Q: How can a small protein grip a site where nonpolar side chains lie among charged groups and exposed loop backbone? The target is a TNase-like domain-containing protein from Nitrobacteraceae, and the binder is a 90-residue minibinder.

Target sequence: MKSLGGVVLALMLAFCSGSLRAEPITAAEITVVDGDTIDARGQRYRMIGYDTPEVATPRRKVGSDERAVALLAKERLAELLHSGALDLAEVPCSCSKSALSKGTCNHGRKCAILSLDGKNVGATLISEELAVPYVCSATRCPPMPNWQRILEQQMKAH

Starting binder: MRIELKDLTEEDLKKLGLMILEIQGKLIEVFKENMPIKPDDIQIAYGQNKDGKPYLLDIFKNEEKLKENPEAKEKVDKIIKEAIEEFLSQ

Predicted structure:
Amino acid sequence: MKSLGGVVLALMLAFCSGSLRAEPITAAEITVVDGDTIDARGQRYRMIGYDTPEVATPRRKVGSDERAVALLAKERLAELLHSGALDLAEVPCSCSKSALSKGTCNHGRKCAILSLDGKNVGATLISEELAVPYVCSATRCPPMPNWQRILEQQMKAH
Amino acid sequence: MRIELKDLTEEDLKKLGLMILEIQGKLIEVFKENMPIKPDDIQIAYGQNKDGKPYLLDIFKNEEKLKENPEAKEKVDKIIKEAIEEFLSQ
């Protein structure tokens, strides 16, 4: 009977439930993409709650001041990774149901919180004027920060 | 839990954002200690007006799962309550 090998159905089910909890992580496991984006353990994460300037984007021209601060934010995040104990928690992204079902949510990135000694790393970047708060609803985010205007305002205050 | 937000200045918006980051950071320890409690069991969201400014802070908690973990529930409730009270007292 030639079909007996095909009867074994695997059912399946690998649950990735452990991937949704906070876990210790080391700096060696992280590649900093920019001030709010990292690669870790084969996955790209957008870190939520804050926004950093852009080095480059296809959607608009990035001025030299914005690019310079974007590089500073990237370098500062890389430095912070080596200054204490890190924990990474994957969290739901803010996306419509349509984007989730199509796999287009967040440009294919996952979303995460990265903490350093129990504090969200974004708080340090915000206090150093390398980031601004950026908080979304469950399914929708506000318009992206206008970094050109933000940086002009920061220069006036200093 | 739902909190109306009115007449927020730019400084208030920064403080609100920092409060959210503080809550998120402190909740990491709860997620580490309580495997059944996951990040999507506690969500913080804004209601936003047409200008993208928040007018409502909405904090979702999966009360059924939290009841199964009384120590985690106590930690979560304390973290959120203290952060919100500090923000509102400013």

A: It has to cover the nonpolar surface while leaving polar groups either a partner or access to water. All the structures and binding effects here come from computation rather than measurement.

Q: What happens when the binder takes L18F and G52D?

A: L18, in the binder's first helix, rests on target A123 and I126, while loop residue G52 grazes target P142. The variant is predicted to bind far more weakly than the start and has no reliable pose. Either the ring's bulk or the loss of glycine's flexibility could be responsible.

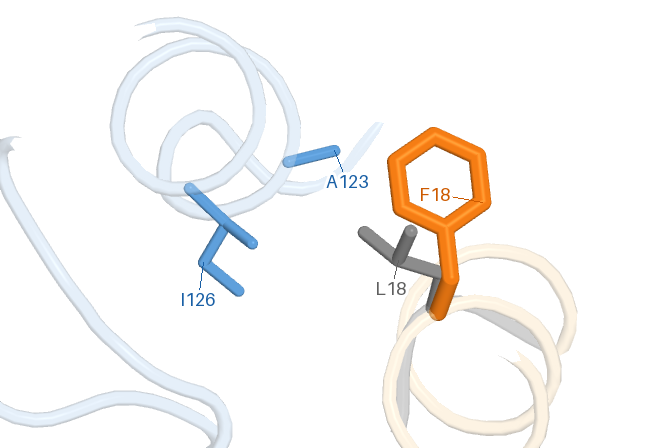
L18F beside target A123 and I126, with the old side chain gray, the new one orange and target residues blue. Throughout, dashed lines are the polar contacts of just the one model drawn; the text goes by what most predictions agree on, which may be fewer bonds.

Q: What about L21A with Q24M?

A: On the same helix, L21 contacts target G49, N120, G122 and A123, and Q24 touches target I113 and hydrogen-bonds to N120. The pair is computed to be strongly unfavorable. No dependable pose emerges, and the two effects cannot be separated.

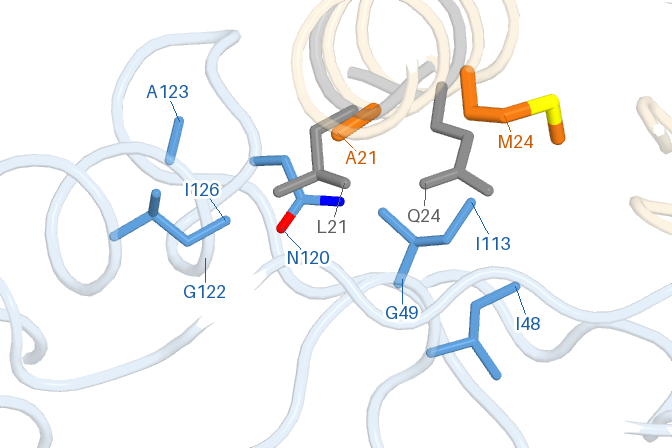
L21A and Q24M with target G49, I113, N120 and A123.

Q: And L21A with I28Q?

A: Besides L21, this changes helix residue I28, which lies against target A22, D87 and I113. Predicted binding is much weaker, with no clear placement. A polar amide may suit that patch poorly, though it is not tested alone.

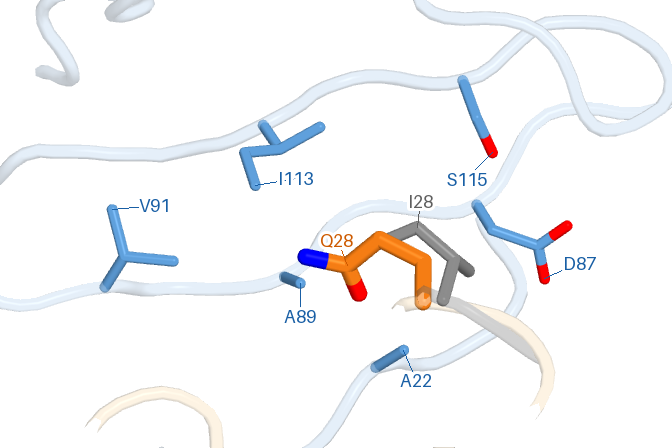
I28Q with target A22, D87 and I113.

Q: How does L56I fare?

A: L56, on the binder's third strand, has no lasting target contact. The mutation is computed to be favorable, so this variant becomes the running best. Isoleucine makes no steady contact either, and binder Q48 leaves target P142, so the contacts do not explain the gain.

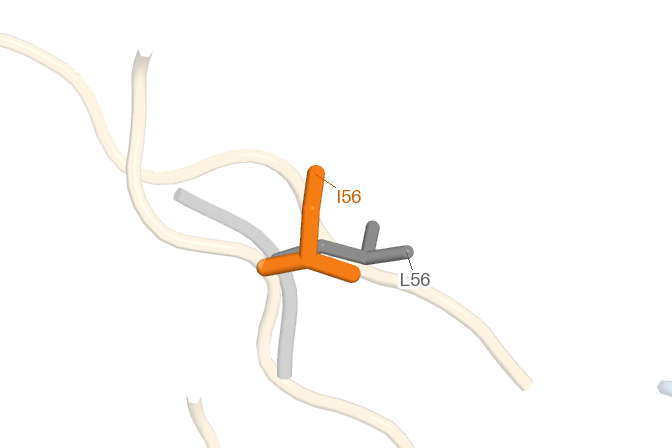
L56I, with no target residue close enough to be drawn.

Q: What does A45L do?

A: A45, on the second strand, just brushes target V135, C136 and S137. The variant is predicted to bind far more weakly than the running best. Its pose is uncertain, but leucine may be too large to fit beside that loop.

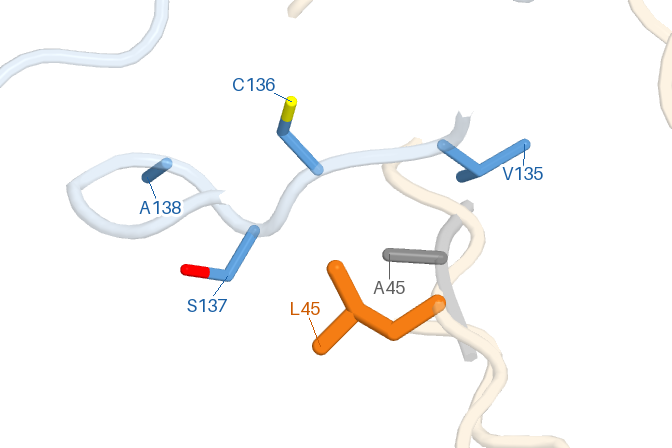
A45L beside target V135, C136 and S137.

Q: What about F31Y together with D40E?

A: Helix residue F31 hardly reaches target A22, and loop residue D40 leans on target P92. This variant is predicted to bind more tightly, and both mutations carry forward. Y31 now settles against target A22, E40 keeps the proline contact, and binder E29 is no longer near the like charge of target D87. Closer packing or less repulsion may help, but neither mutation can take sole credit.

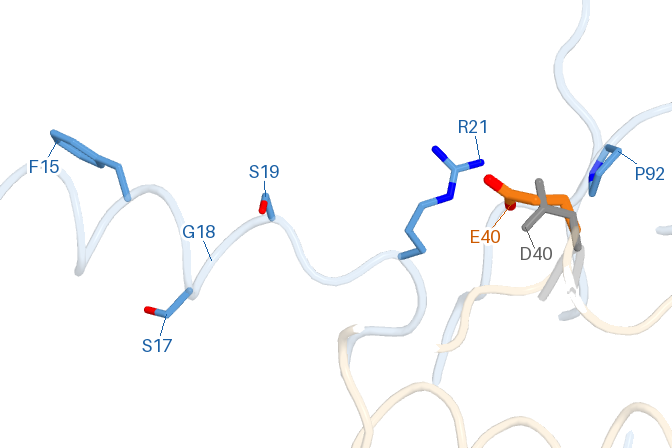
D40E with target R21 and P92.

Q: How does I28F compare?

A: In the running best, I28 touches target D87 and I113. The change is computed to be highly unfavorable. The ring meets target A89, I113 and S115, the pose shifts, and binder L21 loses target G122. Despite a new salt bridge from binder E10 to target R149, the larger side chain seems to unseat the helix.

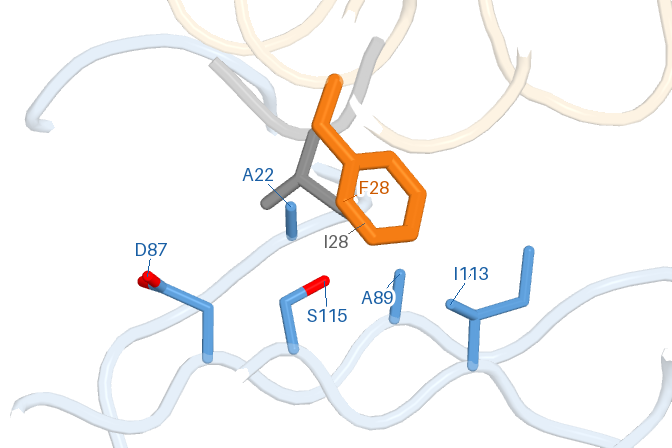
I28F with target D87, A89, I113 and S115.

Q: And I28R?

A: Replacing the same isoleucine is predicted to weaken binding greatly, and no trustworthy pose remains. Arginine could in principle pair with target D87, but the substitutions here suggest a preference for a compact nonpolar group.

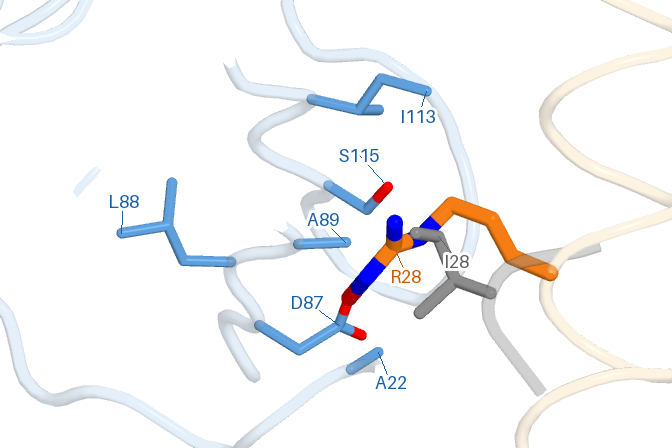
I28R with target A22, D87 and I113.

Q: What comes of L21I?

A: L21 sits against target G49, N120, G122 and A123. Its isomer is computed to be strongly unfavorable. Isoleucine keeps only G49 and N120, the binder shifts, and binder Q24 loses its hydrogen bond to target N120. Branching next to the backbone may fit awkwardly here.

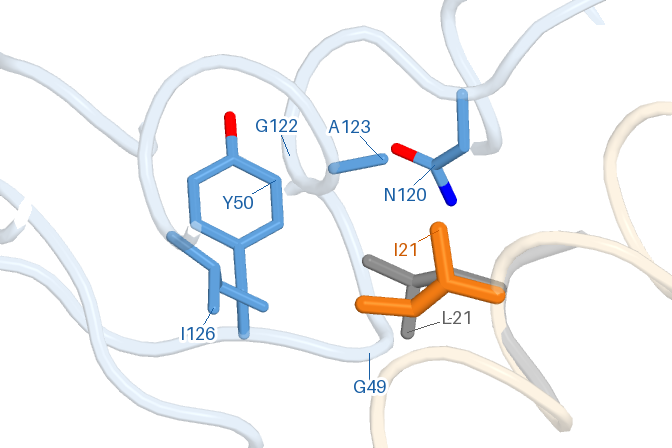
L21I with target G49, N120, G122 and A123.

Q: What about L18K with Y31H?

A: L18 covers target A123 and I126, and Y31 touches target A22. The variant is predicted to bind much more weakly and cannot be placed reliably. A charge on that nonpolar patch is a plausible cause, though histidine may contribute.

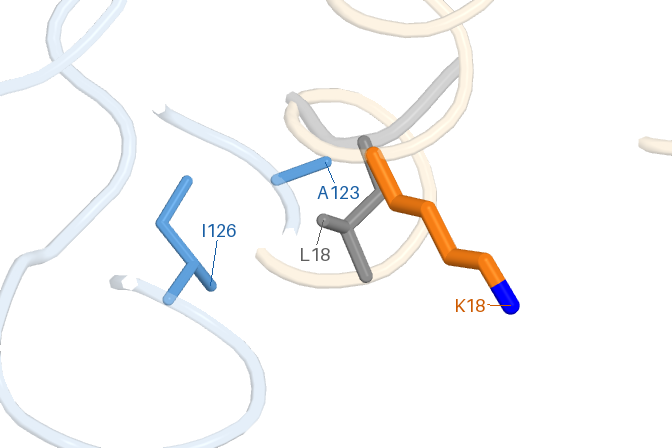
L18K beside target A123 and I126.

Q: And Q24S with P39V?

A: Q24 contacts target I113 and hydrogen-bonds to N120, while loop residue P39 rests on target V91. Together the mutations are computed to be very unfavorable. Serine keeps the hydrogen bond but loses I113, and valine keeps V91 and adds a backbone hydrogen bond to target L20 in a shifted pose. Lost packing or lost loop rigidity may outweigh that bond.

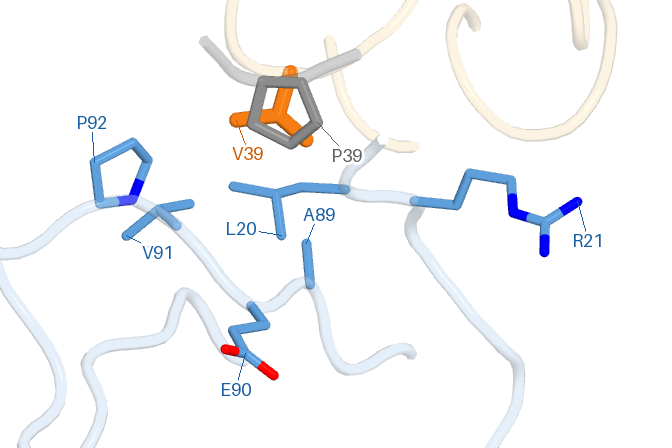
P39V with target L20, V91 and P92.

Q: What does E40T do?

A: E40 lies against target P92. With threonine, the design is predicted to bind far more weakly. The proline contact persists, so the contacts offer no explanation.

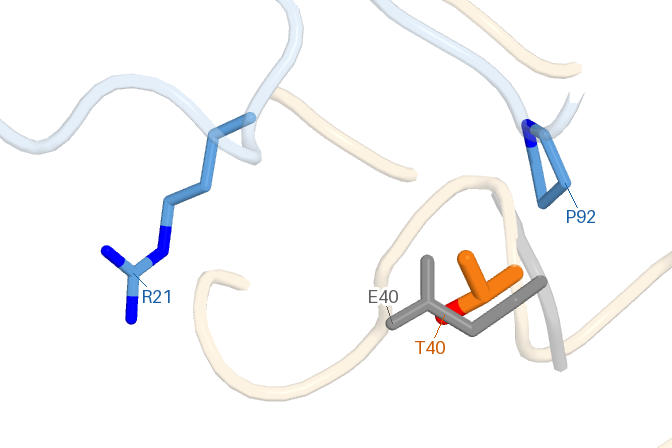
E40T with target R21 and P92.

Q: How about Y46W?

A: Y46, on the second strand, presses against target V135 and hydrogen-bonds to its backbone. Tryptophan is computed to be unfavorable. It retains the packing but loses the bond, and binder E29 again approaches target D87. The larger ring may hold the strand out of alignment.

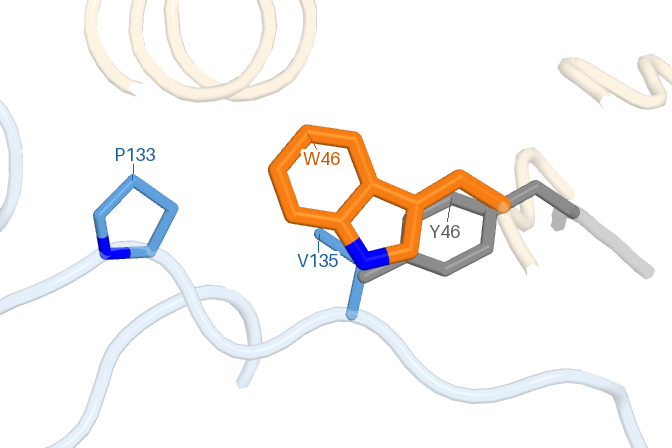
Y46W with target P133 and V135.

Q: And K32G?

A: Helix residue K32 touches target A22 and forms a salt bridge with target D87. The variant is predicted to bind far more weakly, with no convincing pose. Glycine removes the charge and can loosen a helix, and either could matter.

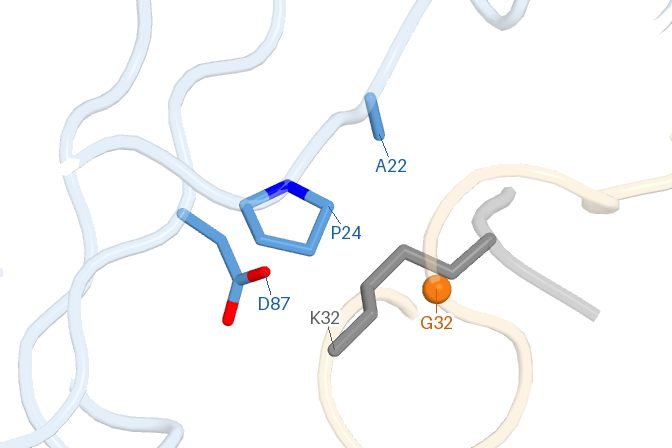
K32G with target A22, P24 and D87.

Q: What happens when L21I comes with K38R?

A: L21 occupies its patch around target G122, and loop residue K38 skims target R21. The combination is computed to be unfavorable. Isoleucine misses G122 and binder Q24 again loses its hydrogen bond, while arginine reaches target S19 but sits near positive R21. The penalty is smaller than for L21I alone, so K38R may partly compensate.

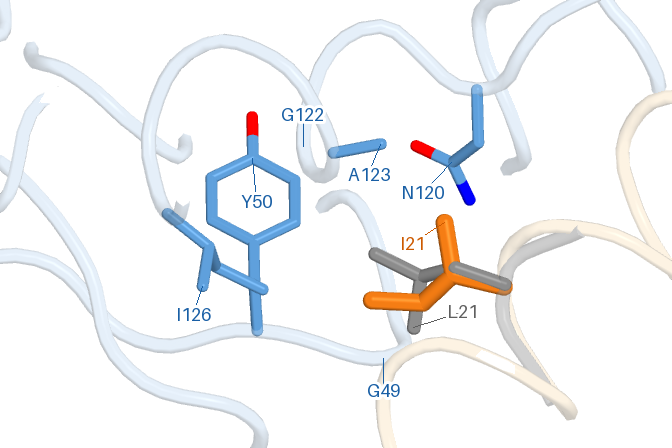
L21I with target G49, N120, G122 and A123.

Q: How does A45G fare?

A: In the running best, A45 contacts target S137. The variant is predicted to bind far more tightly and becomes the new running best. Glycine only grazes target V135, C136 and S137, and binder Q43 gains contact with target P92, although binder R2 and E29 approach like charges. Given the leucine result, removing the side chain probably lets the strand settle better against the loop.

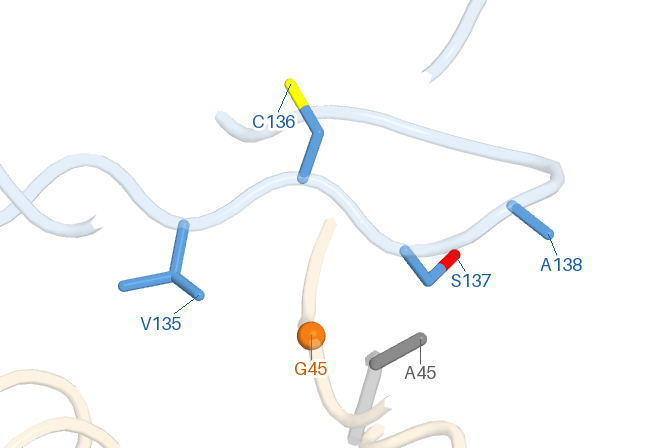
A45G beside target V135, C136 and S137.

Q: What about L21A with I56N?

A: L21 has its usual contacts, and I56 now touches target R140. Predicted binding is about the same, so the running best stands. Alanine touches target N120 and A123, and its backbone hydrogen-bonds to N120, while binder Q24 loses its own bond there. Asparagine has no steady contact. New packing by binder I28, Y31 and K32 may offset the losses, so leucine at 21 is not indispensable in every setting.

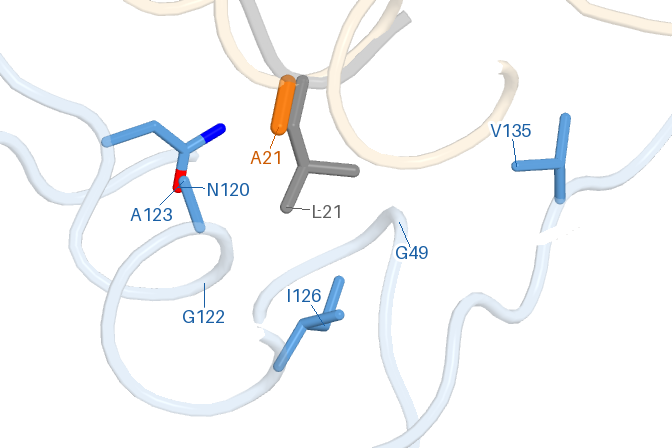
L21A with target G49, N120, G122 and A123.

Q: Which design is best overall?

A: The one carrying F31Y, D40E, A45G and L56I, which is predicted to bind far more tightly than the start, with a confidently modelled interface.

Its sequence: MRIELKDLTEEDLKKLGLMILEIQGKLIEVYKENMPIKPEDIQIGYGQNKDGKPYILDIFKNEEKLKENPEAKEKVDKIIKEAIEEFLSQ

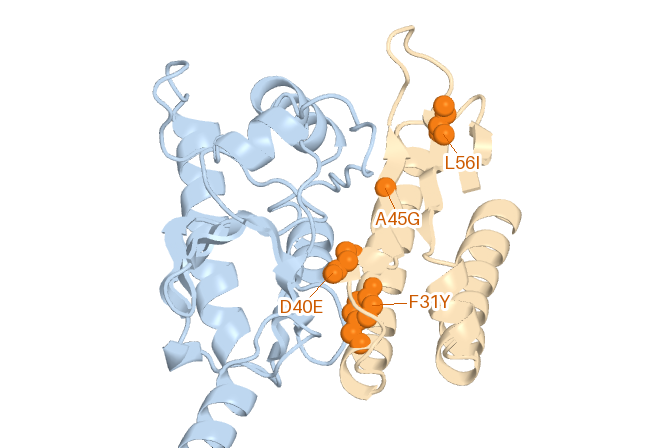
The whole final complex, with the target pale blue, the binder pale orange and side chains that differ from the start as orange spheres.

Q: What does this target want from a binder?

A: The predictions favor a helix with closely fitting aliphatic side chains: L18 on target A123 and I126, L21 near target G122, and I28 on target I113. Beside them, binder Q24 hydrogen-bonds to target N120, and binder K32 pairs with target D87. The evidence for positions 18 and 24 comes only from paired mutations, as does that for tyrosine at 31.

Beyond the helix, they favor glutamate at binder position 40, glycine at 45, tyrosine at 46 against target V135, and isoleucine over leucine at 56. In the final model, binder D58 and E10 also form salt bridges with target R140 and R149, respectively.

They disfavor bulk at binder position 45, an aromatic or charged group at 28, isoleucine at 21, glycine at 32, threonine at 40 and tryptophan at 46. Matching each side chain to the available space appears to count for more than adding nonpolar surface.